The target is a bacterial RelE toxin, the toxic half of a toxin-antitoxin addiction module. The site is a mostly helical surface, bordered by strands and loops.

Target sequence: MKPTRRHKQFKKHFKIRIVPNKKLILQFQECLILFKAGHRGYLLNDHALTGKLAGKRAFSVAGNIRVVYEETEDVITFLDIGSHNQVYR

Starting binder, a 93-residue minibinder: DELIERFLRKMLRAYQRFLDTYKGGDSRTLRDAFRDFARRVRRYARRNLSRRDYRRFRDDLDDFLDFFWEIIMAMAGGDDGDDDWFWDDDDDD

Predicted complex (target, then binder):
Amino acid sequence: MKPTRRHKQFKKHFKIRIVPNKKLILQFQECLILFKAGHRGYLLNDHALTGKLAGKRAFSVAGNIRVVYEETEDVITFLDIGSHNQVYR
Amino acid sequence: DELIERFLRKMLRAYQRFLDTYKGGDSRTLRDAFRDFARRVRRYARRNLSRRDYRRFRDDLDDFLDFFWEIIMAMAGGDDGDDDWFWDDDDDD
């Protein structure tokens, strides 16, 4: 699978939004396993974004928590993580 | 691939046990402990995956372990910028 990188914004928001809740950390890690194993369709609700985020994709971690990412030919970059309202503004 | 997913789930459980048993310390002690954990995981993969599967999986395993290290640093309250070399997001550009 392509290498993954983390944007500074993703790291910042992960620390603020996810790290305080151990349940969310574990849920993210399980979703990351599925993502790395290629289970990106229905299981993760992985989909292309539109509007201001056109060209980017998202997948679900927990009910309302999304990871926004960008995929190029060579690399996947995680751009943001948070609730629907936090990442889709 | 189900075999890779099963291996990743075993690694996640081992990582959770690592977190539960680690009682803290300075960042150097934590780094050494995680490095030892990562070495054990890589050794397990080499011994339990075929040579072909290990070659296909190795880079993903390393990326996964780097990501887990980032999470550990965040949990330790580490806004410890001196470990930015474990982050490869600013990269070689």

The target's helices expose nonpolar residues such as F10, F14, F28, L32 and I33 among polar ones like K11, Q29 and K36, while its strands contribute T4, R6 and F78. The binder meets this surface mainly with its first and third helices. All structures and outcomes here are computed, with a model's score standing in for binding, and none is measured. Each round edits the incumbent, the best design so far, and is compared with it.

Round 1 tries D63->E, and the score is level. In the binder's third helix, D63 hydrogen bonds to target T4 and forms salt bridges with target R6 and K36. The longer glutamate keeps the T4 bonds and the K36 bridge but lets go of R6. Either acid seems to suit this polar, positively charged patch, and the incumbent stays.

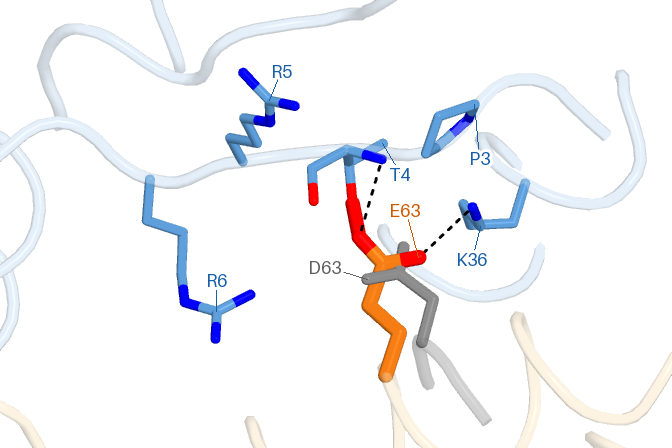
D63->E near target T4, R6 and K36, with the old side chain gray, the new one orange and target residues blue. These views use one predicted model apiece and draw its polar contacts as dashes; some don't hold up in repeat predictions, and the text doesn't count them.

Round 2, R9->K, leaves the prediction essentially unchanged. The arginine in the first helix only grazes target L34, and lysine merely brushes target I33 and L34. One long cation replaces another beside nonpolar residues, and the edit is dropped.

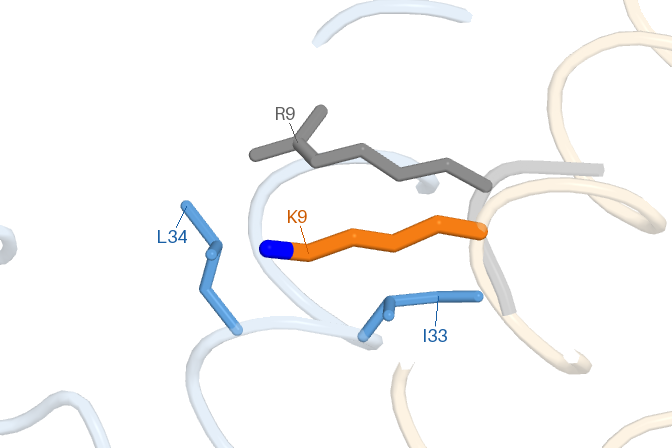
R9->K beside target I33 and L34.

With D91->Y in round 3, there is no predicted gain or loss. This position lies in the binder's acidic tail, where neither side chain holds a lasting contact with the target. The aspartate stays.

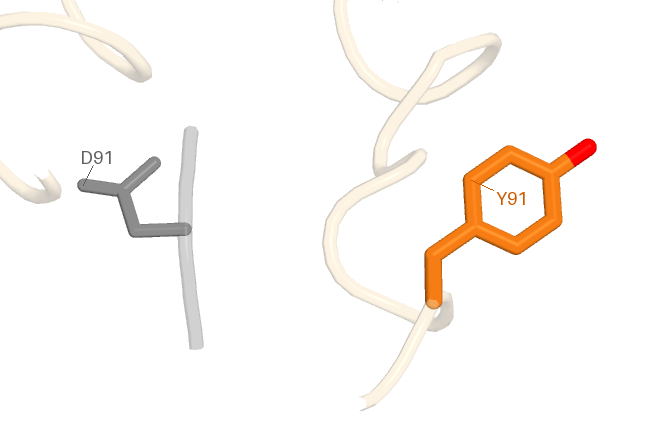
D91->Y, with the old binder overlaid on the new pose and no target residue near enough to draw.

Round 4 makes D66->N and ties with the incumbent. Both side chains sit on the third helix, just within reach of target R6, so the charge probably contributes little. A few polar contacts elsewhere disappear without evident cost, and the edit is not kept.

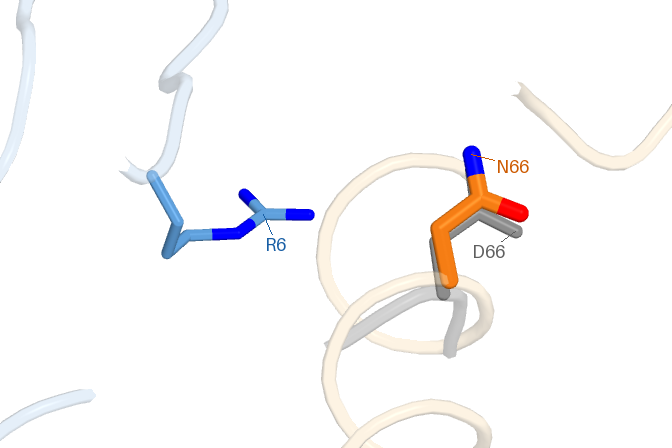
D66->N near target R6.

Round 5 combines E5->L + Q16->F + F67->A, and the result is far inferior by the score. In the incumbent's first helix, E5 hydrogen bonds to target H39 and Q16 rests against target L26. In its third, F67 lies among target R6, F10, F28, L32 and F78. The variant cannot be placed reliably, so there are no new contacts to read. Alanine could leave a hollow and leucine cannot make the hydrogen bond, but the blame cannot be assigned to any one edit. All are discarded.

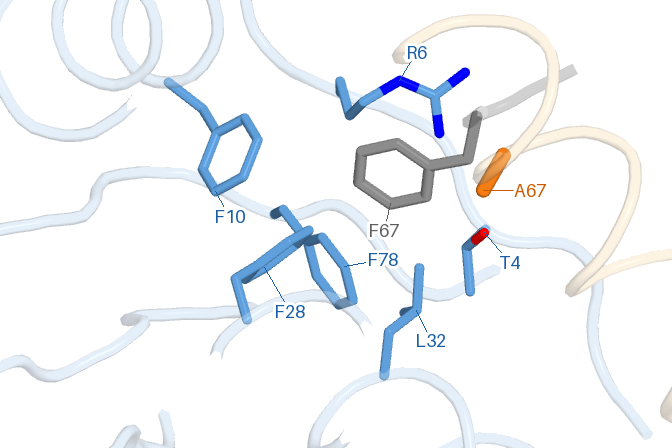
F67->A among target R6, F10, F28, L32 and F78.

In round 6, A74->G + D89->E comes out even. Binder A74, late in the third helix, skims target V19, and glycine skims target K15 and V19. Position 89 in the tail has no stable partner either way. The pose shifts, gaining a salt bridge from binder D66 to target R6 and losing the hydrogen bond from binder Y15 to target Q29, among other exchanges. The incumbent holds.

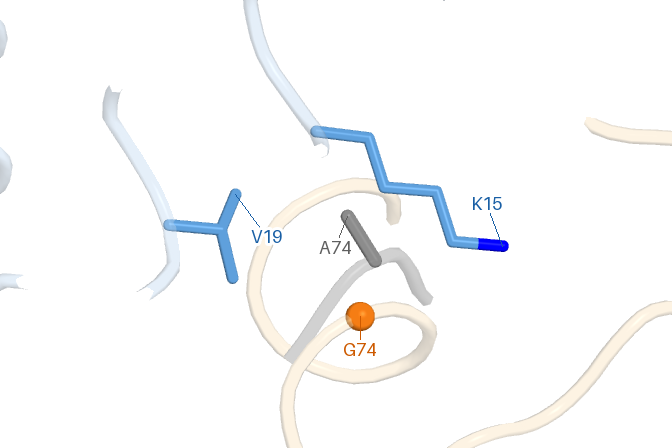
A74->G next to target K15 and V19.

Round 7 is D63->Y, a plain predicted loss. The aspartate's links to target T4, R6 and K36 give way to a complex too uncertain to interpret. Since glutamate is tolerated here and tyrosine is not, the spot probably needs a negative charge, has no room for a ring, or both. D63 remains.

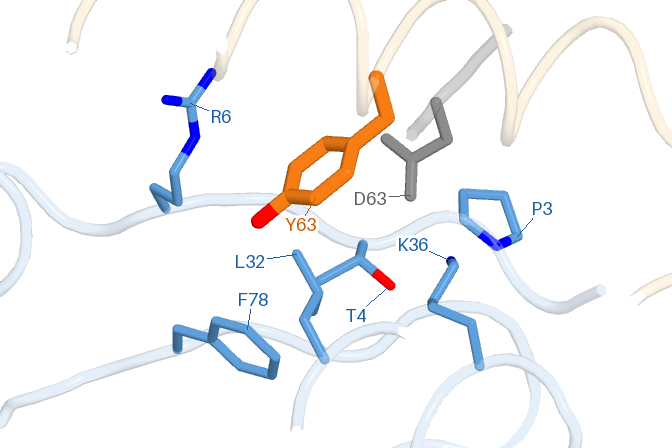
D63->Y amid target T4, R6, L32 and K36.

For round 8 the edit is D91->W, and the score hardly moves. Like tyrosine before it, tryptophan finds no regular partner on the target from this part of the tail, and it is not adopted.

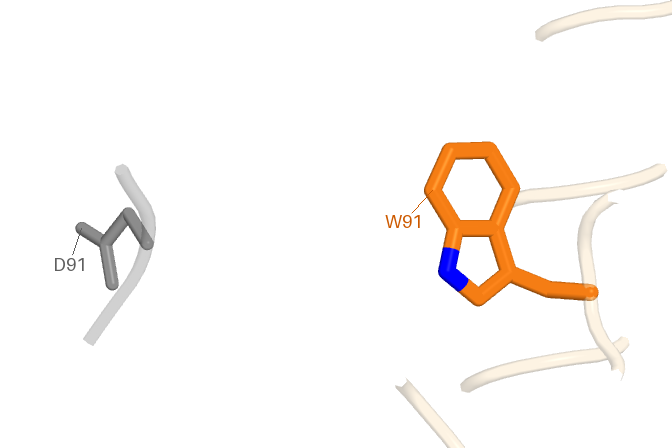
D91->W, with the old binder superposed on the new pose and no target residue in drawing range.

L8->F, in round 9, is on a par with the incumbent. Leucine and phenylalanine both lean on target I33 from the first helix. The larger ring reaches no new partner, which may be why it adds nothing, and leucine stays.

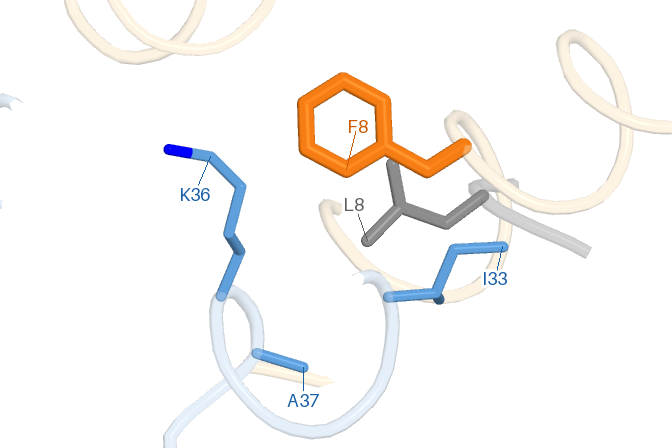
L8->F by target I33, K36 and A37.

Round 10 tries F67->I and comes out far ahead in the prediction. The ring contacts target R6, F10, F28, L32 and F78, whereas isoleucine keeps only R6 and L32. Elsewhere, binder D1 gains a backbone hydrogen bond to target A37, binder R9 settles on target I33, and binder D63 lies against target K36. Binder Y15 and Q16 lose their hold on target Q29 and L26.

My inference is that a compact nonpolar side chain lets the helices seat more favorably than the bulky ring does, so touching more residues need not mean fitting better. This design becomes the incumbent.

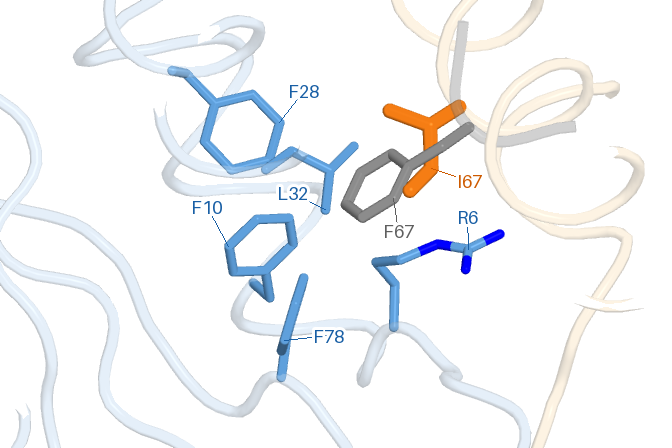
F67->I among target R6, F10, F28, L32 and F78.

Round 11, W85->Q, makes no real difference to the score. Neither residue engages the target consistently from the tail. Binder I67 picks up target F28 and binder D60 picks up target K36, but with no predicted benefit, the edit is left behind.

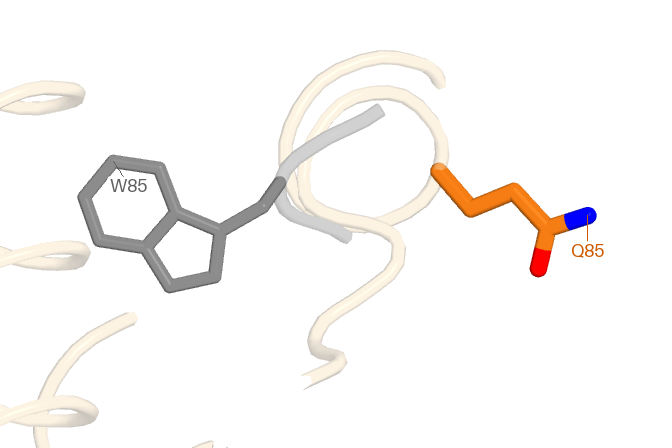
W85->Q, with the old binder laid over the new pose and no target residue close enough to show.

Round 12 brings E70->M, which is clearly superior by the score. The glutamate on the third helix forms a salt bridge with target R6, while methionine lies against target F10 and F14 instead. A flexible, sulfur-containing side chain suits aromatic faces, and covering them is plausibly worth more than an exposed ion pair. The gain comes even though binder L12, F68 and M75 each give up a packing contact. M70 is carried forward.

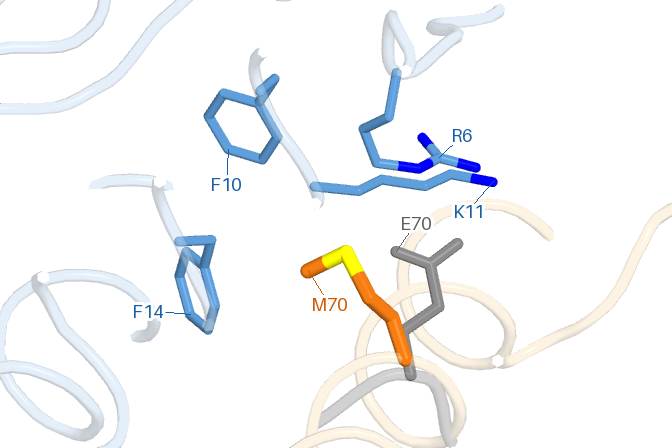
E70->M near target R6, F10, K11 and F14.

In round 13, D59->W + D60->N + G78->S falls plainly behind in the prediction. On the third helix, D59 touches target P3, a contact tryptophan does not maintain. Binder D60 has a salt bridge to target K36 and a hydrogen bond to the backbone of target M1, and asparagine manages only a hydrogen bond to K36. Binder loop position 78 is marginal to target K15 before and after. Removing acids near a lysine is a reasonable suspect, though the edits are not tested separately. None is kept.

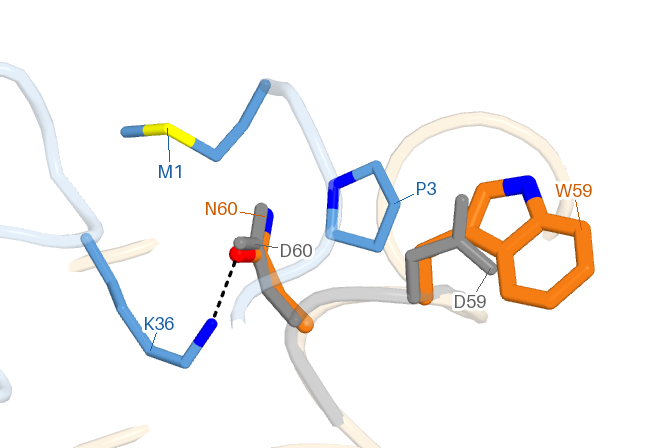
D59->W and D60->N near target M1, P3 and K36.

Round 14 pairs R9->M + F68->Q for a clear predicted gain. Where binder R9 rests on target I33 alone, methionine covers both I33 and E30. Binder F68 has only a glancing contact with target Q29, and glutamine makes a hydrogen bond to it. Binder D63 also regains its bridge to target R6, while losing its bond to the backbone of target T4. Each edit makes chemical sense, one putting a nonpolar chain on isoleucine and the other pairing two amides, but the credit is shared. Both enter the incumbent.

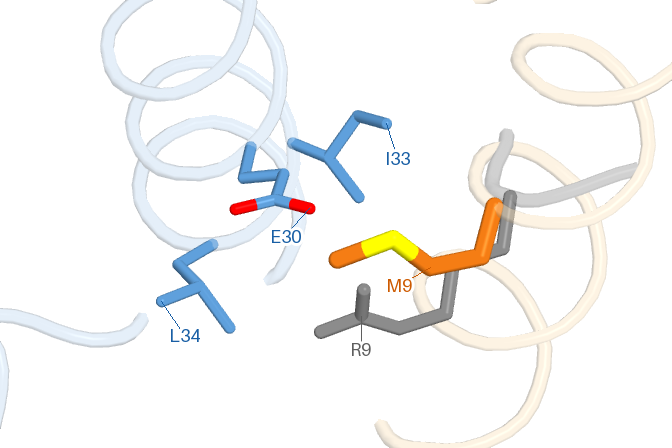
R9->M beside target E30, I33 and L34.

Round 15 tests D1->S + I4->L + M75->Q and finishes plainly ahead by the score. At the binder's N-terminus, serine keeps the backbone hydrogen bond to target A37. Binder I4 sits against that alanine, and leucine is looser, just reaching target K36 and A37. At the end of the third helix, Q75 covers target V19 and I25 as methionine does. Binder I71 adds a contact with target I25, but these small changes do not really explain the gain. All three edits are kept.

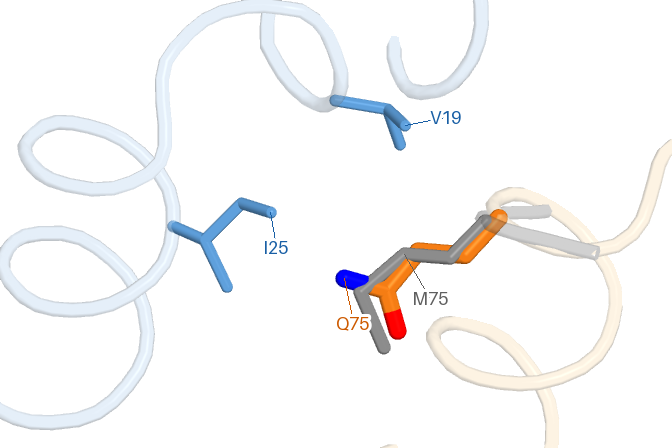
M75->Q against target V19 and I25.

Round 16 applies E5->L + F64->L + D84->E, and the predicted loss is large. Binder E5 lies along target L34 and A37 and hydrogen bonds to target H39, whereas leucine contacts only target K36. Binder position 64 moves from target I33 to L32 and K36, and tail position 84 stays unengaged. The backbone bond from binder S1 to target A37 and the bridge from binder D63 to target R6 both vanish. E5->L appears in both large losses, which makes it a suspect, though it is never tried alone. The incumbent stands.

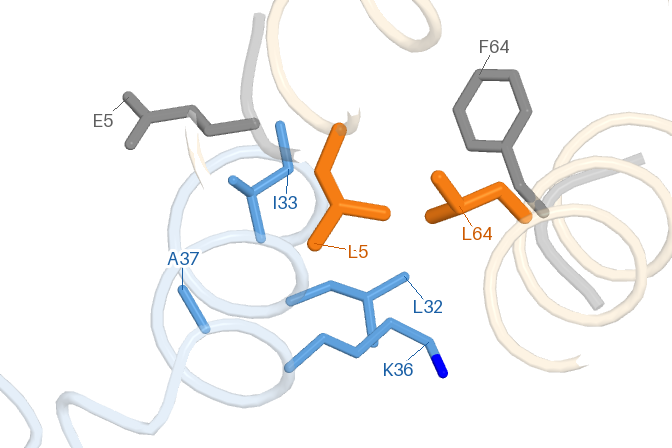
E5->L and F64->L near target L32, I33, K36 and A37, with the old binder overlaid on the new pose.

The best design is therefore the one from round 15, carrying D1->S + I4->L + R9->M + F67->I + F68->Q + E70->M + M75->Q. It is far superior to the start by the score, and its interface is modelled with confidence.

Final sequence: SELLERFLMKMLRAYQRFLDTYKGGDSRTLRDAFRDFARRVRRYARRNLSRRDYRRFRDDLDDFLDIQWMIIMAQAGGDDGDDDWFWDDDDDD

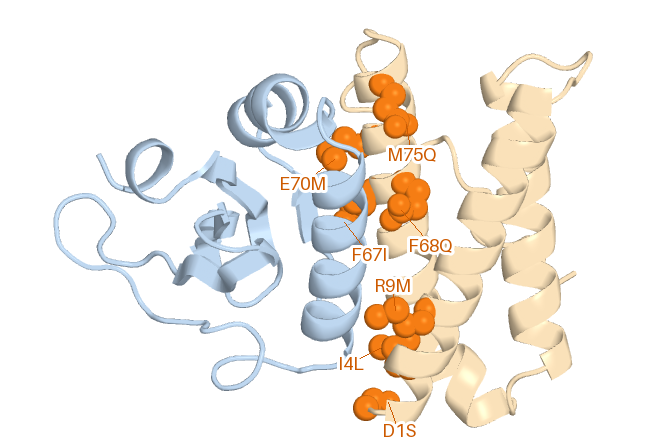
The whole final complex, with the target pale blue, the binder pale orange and side chains that differ from the start as orange spheres.

For this target, the predictions favor a nonpolar center with well-matched polar edges. The clearest preferences are on the binder's third helix: a compact hydrophobe at 67, against target F28 and L32, and methionine at 70, over target F10 and F14. Binder I71 extends that patch, while L8, M9, L12 and F64 surround target I33. At the edges, the favored design keeps acids at binder 60 and 63 for target K36, R6 and T4. It also offers Q68 to target Q29, E5 to target H39 and its N-terminal backbone to target A37, with the unedited D80 and D82 pairing with target K11.

The predictions argue against an aromatic ring at binder 63 or 67. Less certainly, since these edits come only in groups, they discourage removing the acids at 5, 59 and 60 or shrinking 64 to leucine or 67 to alanine. The tail edits at 85, 89 and 91 offer no predicted benefit.